# Editing a minibinder against a metal-binding protein from Bacillota

Target, a metal-binding protein from Bacillota: MQAERYKSLEDYALEQGAFRAKFIPAGQVVIDERVRLKCQVPVCRDYNKHLMCPPHNYSVEHFKSLCTRYSSALLVQVRSEGFEPNQLTEAEIKLHLIINKVEGKALTDGYYLAAGFIASSCKLCPECVGYHSGEPCRHPYEARPSIESMGVDIFKTSKNAGLDFQFGLSTEVIYTGLLLID

Starting minibinder: MTEEELRELVRRAARAAFEHHHGFDVEEEPDEPGYMMMQIIAEGKIYDVEAYFEDGEWRAEIEEV

All structures and binding changes described here were predicted by a computational model, and none was measured.

## Met37→Tyr

The Met37→Tyr candidate was predicted to bind far less tightly than the starting design. Met37, on the binder's first strand, had rested against the target's Val35 and Phe155. With tyrosine, the model could not place the binder reliably, suggesting that a rigid ring fitted poorly where a flexible chain had adapted. Met37 stayed.

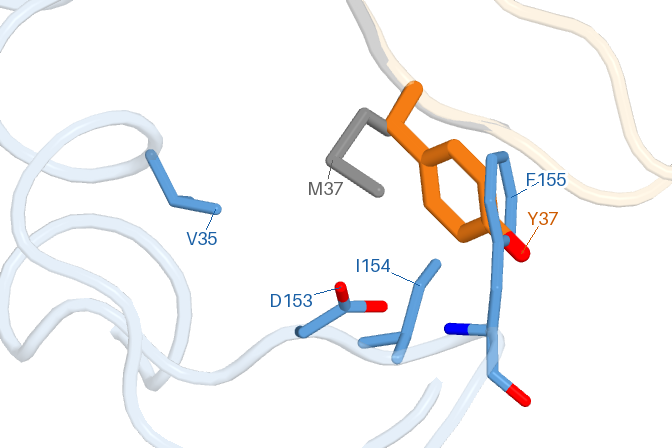
Met37→Tyr laid onto the earlier design's pose, with the old side chain gray, the new one orange and target residues Val35, Asp153, Ile154 and Phe155 blue. Only one of the repeated predictions is pictured each time, with dashes for its possible hydrogen bonds; a bond that most other predictions lack is treated as absent in the text.

## Gln39→Lys

Gln39→Lys left predicted binding essentially unaffected. On the first strand, glutamine had touched the target's Phe155 and Ile174 and hydrogen-bonded to Ser158. Lysine kept the backbone bond to Ile174 but traded the Ser158 bond for a salt bridge with target Asp164, which also lay near the binder's like-charged Asp48. Gains and costs may have cancelled, and Gln39 stayed.

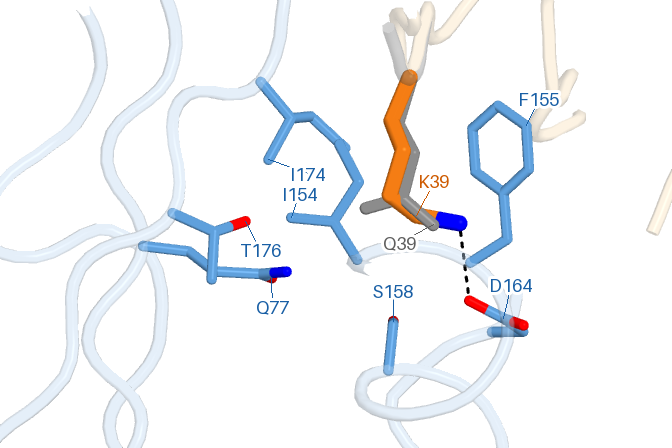
Gln39→Lys among target residues including Phe155, Ser158, Asp164 and Ile174.

## Asp48→Asn + Tyr52→Ser

Asp48→Asn + Tyr52→Ser was likely neutral for binding. Both positions lay on the binder's second strand. Asparagine, similar in size to aspartate but uncharged, preserved the contact with target Phe155, while neither residue at 52 touched the target consistently. The starting design remained the best design so far.

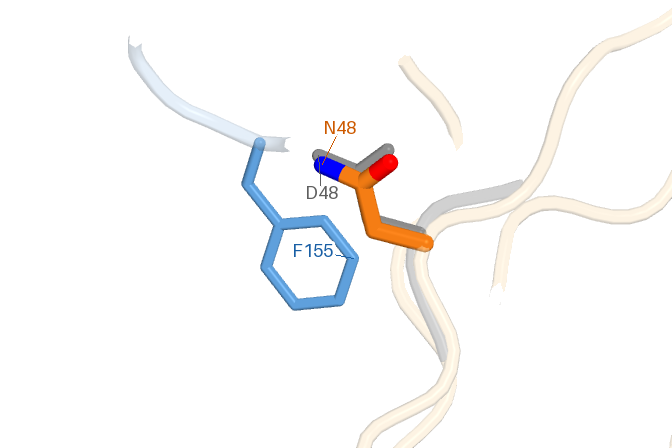
Asp48→Asn beside the target's Phe155.

## Ala42→Glu

With Ala42→Glu, predicted binding went down. Ala42, on the first strand, had only grazed the target's Ser170 and Thr171, and the candidate had no dependable binding pose. A longer, charged side chain may have been hard to accommodate so near the target's loop. The edit was dropped.

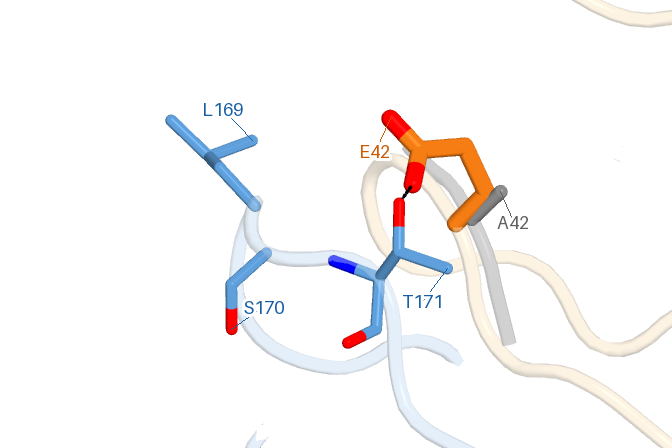
Ala42→Glu beside target residues Leu169, Ser170 and Thr171.

## Gly44→Glu + Asp48→Gly

Much weaker binding was computed for Gly44→Glu + Asp48→Gly. Gly44, in the loop between the binder's first two strands, had shared a backbone hydrogen bond with target Gly168, and Asp48 had touched target Phe155. The candidate's pose was uncertain. Removing a glycine can strain a turn and adding one can loosen a strand, so either edit could have been responsible. Neither was kept.

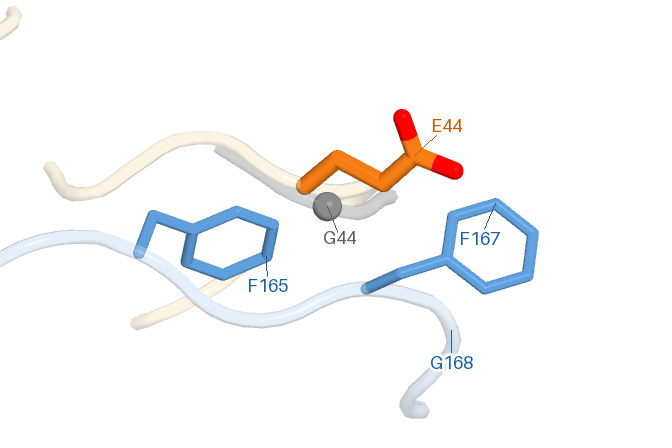
Gly44→Glu near the target's Phe165, Phe167 and Gly168.

## Pro33→Gln + Gly34→Val

The Pro33→Gln + Gly34→Val candidate was expected to bind less tightly than the best design so far. The binder's Pro33, just before the first strand, had leaned on target Pro42, which glutamine merely brushed. Val34 took up contact with that proline, but the binder's Tyr35 lost it. The original arrangement, which was retained, perhaps matched the nonpolar ring better.

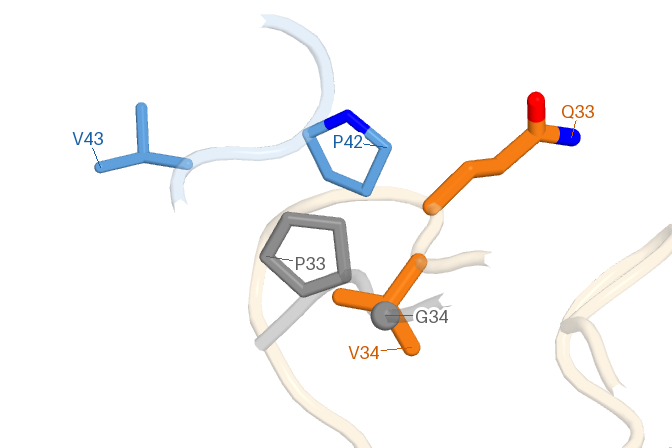
Pro33→Gln + Gly34→Val beside the target's Pro42 and Val43.

## Tyr47→Phe

Tyr47→Phe enhanced predicted binding. The edit removed a hydroxyl from the second strand, at a position with no lasting target contact before or after. Elsewhere, the binder's Val65 gained target Leu163, while its Ile46 lost target Ile174. The effect was presumably indirect, and the contacts did not explain it. This candidate became the best design so far.

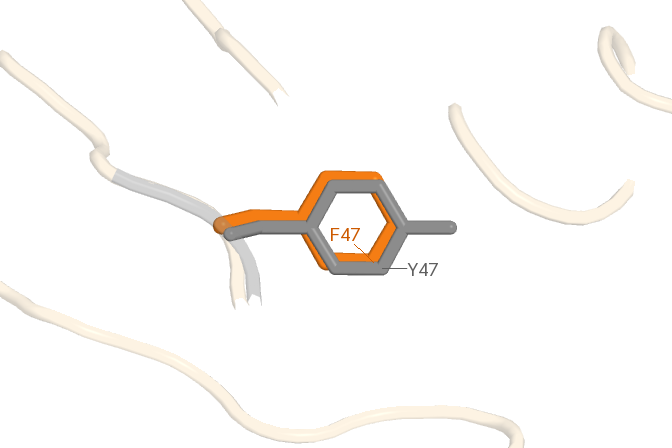
Tyr47→Phe, with no target residue close enough to be drawn.

## Ile40→Val

Ile40→Val was likely detrimental to binding. On the first strand, isoleucine had lightly touched target residues Thr171, Glu172 and Val173, and the shorter valine no longer reached Val173. The binder also lost His22's backbone hydrogen bond to target Arg45 and Val65's contact with target Leu163. Isoleucine's shape may have helped seat the binder, and it stayed.

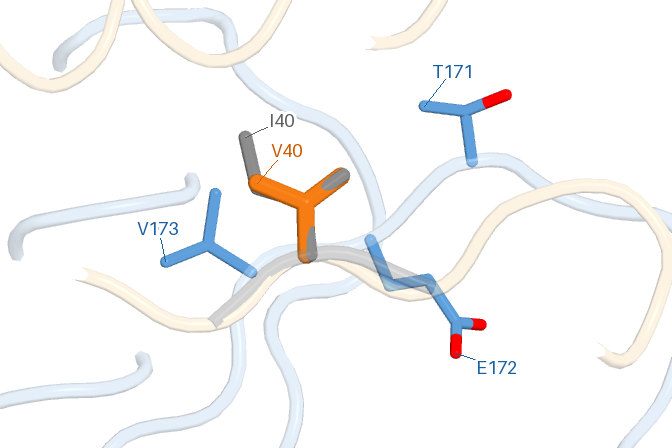
Ile40→Val beside the target's Thr171, Glu172 and Val173.

## Asp48→Asn

Asp48→Asn, now made alone on the Phe47 design, lowered predicted binding. Asparagine again held the contact with target Phe155, while the binder's Ile46 gained target Asp164 and its Val65 lost target Leu163. The contacts did not clearly show why this differed from the neutral pairing with Tyr52→Ser on the starting design. Asp48 stayed.

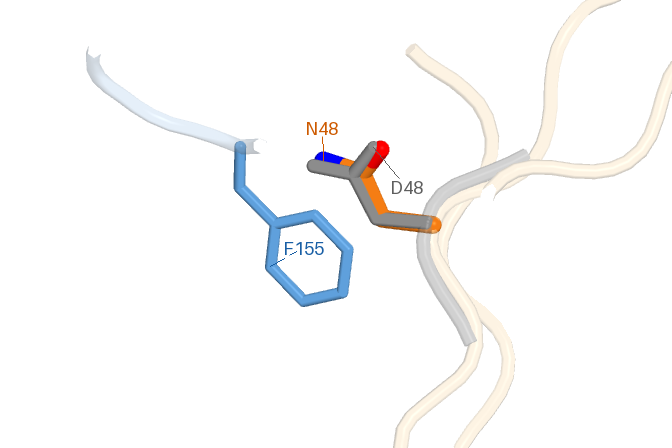
Asp48→Asn next to target Phe155.

## Gly23→Ser + Ile40→Leu

The model computed far weaker binding for Gly23→Ser + Ile40→Leu. Loop position 23 still skimmed target Arg45, and Leu40 still lay loosely by target Glu172 and Val173. Despite new contacts nearby, the binder's Ile41 and Ile46 both lost target Phe167. That loss of hydrophobic packing may have mattered, but it could not be assigned to either edit. Both were discarded.

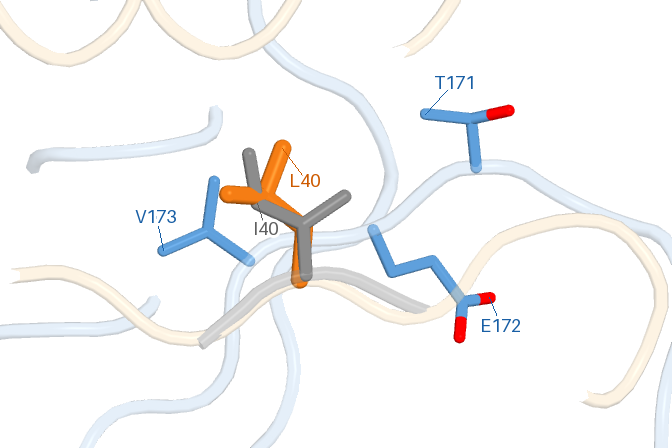
Ile40→Leu beside target residues Thr171, Glu172 and Val173.

## Ile46→Leu

The Ile46→Leu candidate was predicted to bind more tightly than the best design so far. On the second strand, isoleucine had met the target's Phe165 and Phe167, whereas leucine met only Phe167. However, the binder's Glu43 and Gly44 gained backbone hydrogen bonds to target Leu169 and Gly168, and its Glu50 reached target Phe155. Moving the side chain's branch outward may have let the two loops settle together. Leu46 was carried forward with Phe47.

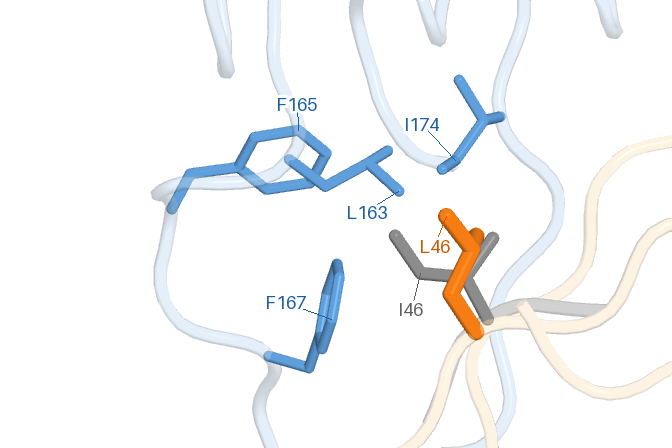
Ile46→Leu among the target's Leu163, Phe165, Phe167 and Ile174.

## Ala42→Leu

Ala42→Leu greatly diminished predicted binding. Leucine made firmer contact with target Thr171 than alanine had, but the binder's Leu9 lost that same threonine, and the bond between binder Glu43 and target Leu169 disappeared. Together with the glutamate result, this suggested that position 42 had little room, whether for charged or nonpolar bulk. Alanine stayed.

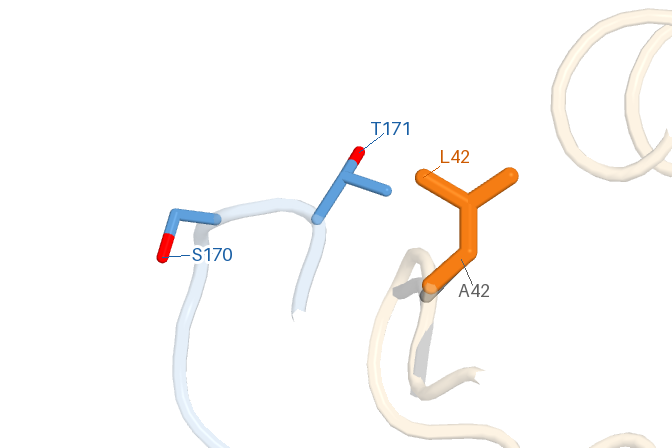
Ala42→Leu beside the target's Ser170 and Thr171.

## Leu46→Ile + Val49→Ile

Leu46→Ile + Val49→Ile was expected to harm binding. Ile46 added target Leu163 and Phe165 to its Phe167 contact, while position 49, on the same strand, remained at the fringe of target Phe155. Yet binder residues His22, Glu43 and Gly44 lost their backbone hydrogen bonds to the target. This fitted the earlier preference for leucine, although Val49→Ile may have contributed. Neither edit was kept.

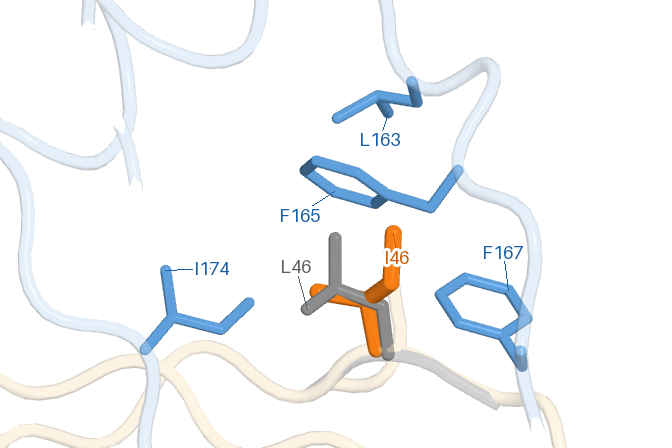
Leu46→Ile among target residues Leu163, Phe165, Phe167 and Ile174.

## Leu46→Phe

For Leu46→Phe, the predicted direction of binding was downward. Phenylalanine still met target Phe167, but the binder's Glu43 lost its backbone bond to target Leu169. Of the three hydrophobic residues tried at 46, only leucine came with that bond, so shape seemed to matter more than size. Leu46 stayed.

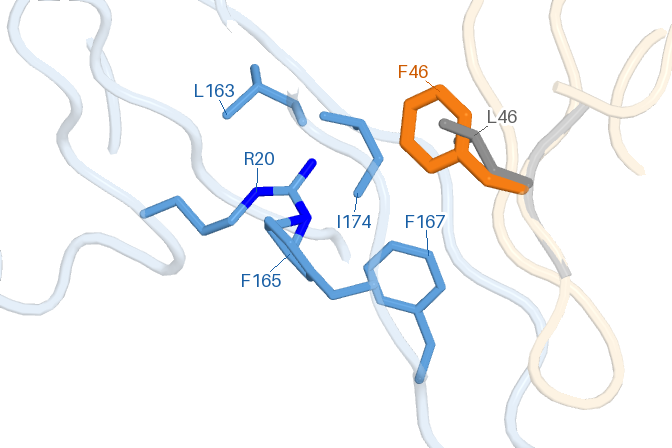
Leu46→Phe near target residues including Phe165, Phe167 and Ile174.

## Ala13→Lys

Computed binding was about the same with Ala13→Lys. On the binder's first helix, lysine kept alanine's contact with target Phe83 and also reached Thr171. The binder's Ile40 and Ile41 gained contacts, while Leu9 and Ala16 each lost one and Glu43 lost its backbone bond. These exchanges apparently balanced, and Ala13 stayed.

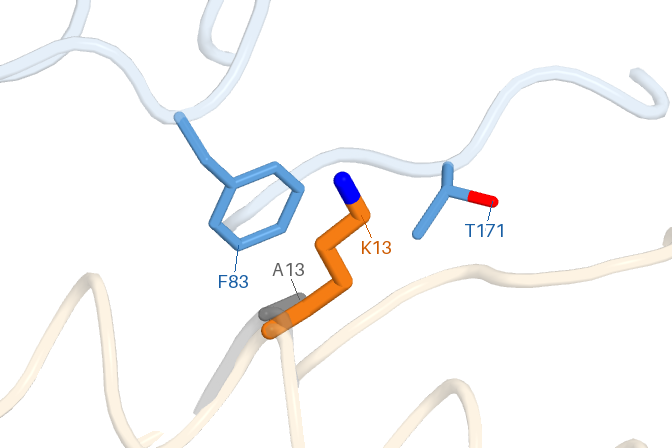
Ala13→Lys beside the target's Phe83 and Thr171.

## His20→Val + Glu29→Asp

The His20→Val + Glu29→Asp candidate was predicted to bind more tightly than the best design so far. Valine, on the first helix, kept histidine's contacts with target Pro85, Leu88 and Thr89 but gave up its hydrogen bond to Glu92. The binder's Ala17 gained target Leu88 and Val173, and target Phe83 exchanged binder Ala16 for Leu9.

A compact nonpolar residue may have let the helix sit closer to this largely hydrophobic patch. Loop position 29 had no stable target contact either way, but the edits were never separated. Both were carried forward.

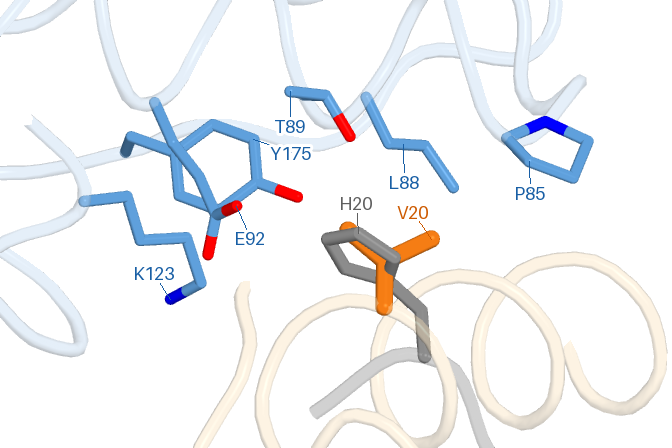
His20→Val among target residues including Pro85, Leu88, Thr89 and Glu92.

## Ala17→Lys + Val20→Thr

Ala17→Lys + Val20→Thr reduced predicted binding. Lys17 kept target Val173 and reached Tyr175 but left Leu88, while Thr20 lost target Thr89. The binder's His21 also lost its backbone hydrogen bond to target Lys123. Both edits made this helix face more polar, which probably suited the patch less well, though their shares were unknown. Neither was kept.

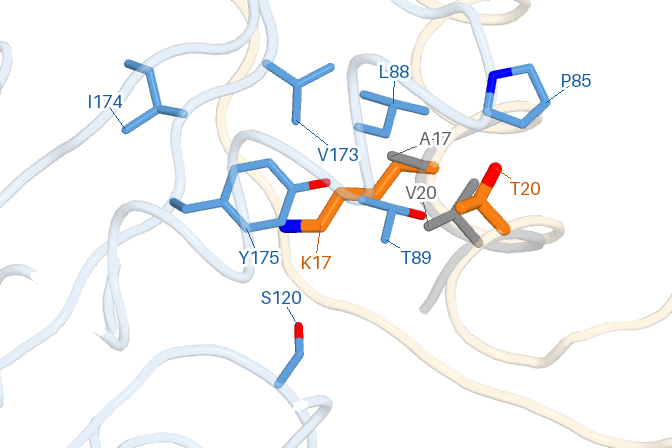
Ala17→Lys + Val20→Thr near target residues including Pro85, Leu88, Val173 and Tyr175.

## Glu43→Trp

Glu43→Trp was likely very detrimental to binding. Glu43 had made a backbone hydrogen bond to target Leu169, whereas tryptophan only brushed the target's Gly168, Leu169 and Ser170. The bond between binder His21 and target Lys123 was also lost. The large ring may have disturbed the meeting of the loops without finding a pocket. Glu43 stayed.

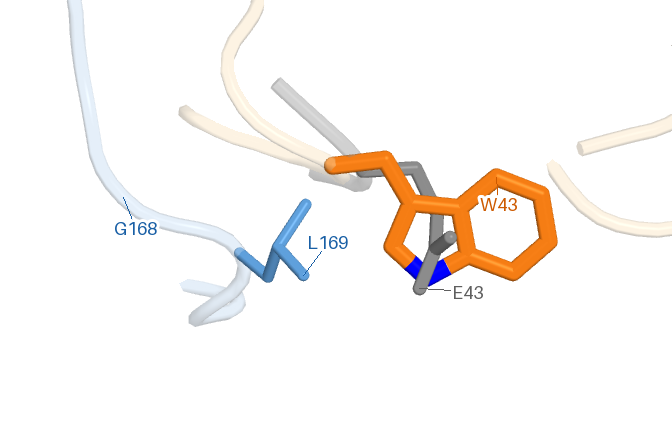
Glu43→Trp beside the target's Gly168 and Leu169.

## The resulting design

The best design overall carried His20→Val + Glu29→Asp + Ile46→Leu + Tyr47→Phe. It was predicted to bind far more tightly than the starting design, with a confidently modelled interface.

Final sequence: MTEEELRELVRRAARAAFEVHHGFDVEEDPDEPGYMMMQIIAEGKLFDVEAYFEDGEWRAEIEEV

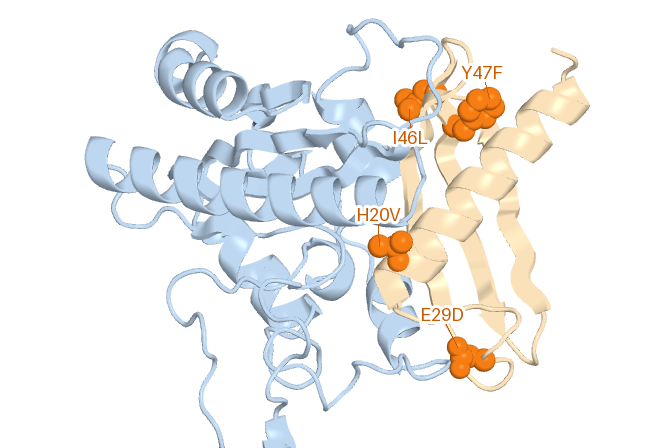
The whole final complex, with the target pale blue, the binder pale orange and side chains that differ from the start as orange spheres.

## What this target wants from a binder

The predictions favored close backbone pairing, with binder Gln39, Ile41, Glu43 and Gly44 hydrogen-bonded to target Ile174, Glu172, Leu169 and Gly168, respectively. Around this core, they favored flexible Met37 against target Val35 and Phe155, isoleucine at 40, small Ala42, and Leu46 alongside Ile41 against target Phe167. The binder's Asp48 and Glu50 also met Phe155, and its Pro33 met target Pro42. Phenylalanine was preferred at 47 despite lacking steady contact.

On the binder's helix, the favored face was nonpolar, with Leu9 and Ala13 against target Phe83 and compact Ala17 and Val20 around target Leu88. Lysine was tolerated at 13 and 39 without predicted gain.

The predictions argued against tyrosine at 37, larger residues at 42, tryptophan at 43, valine at 40 and phenylalanine at 46, and, less certainly, against replacing Gly44 or making positions 17 and 20 polar. Extra side-chain contact was generally a poor trade when it cost backbone hydrogen bonds.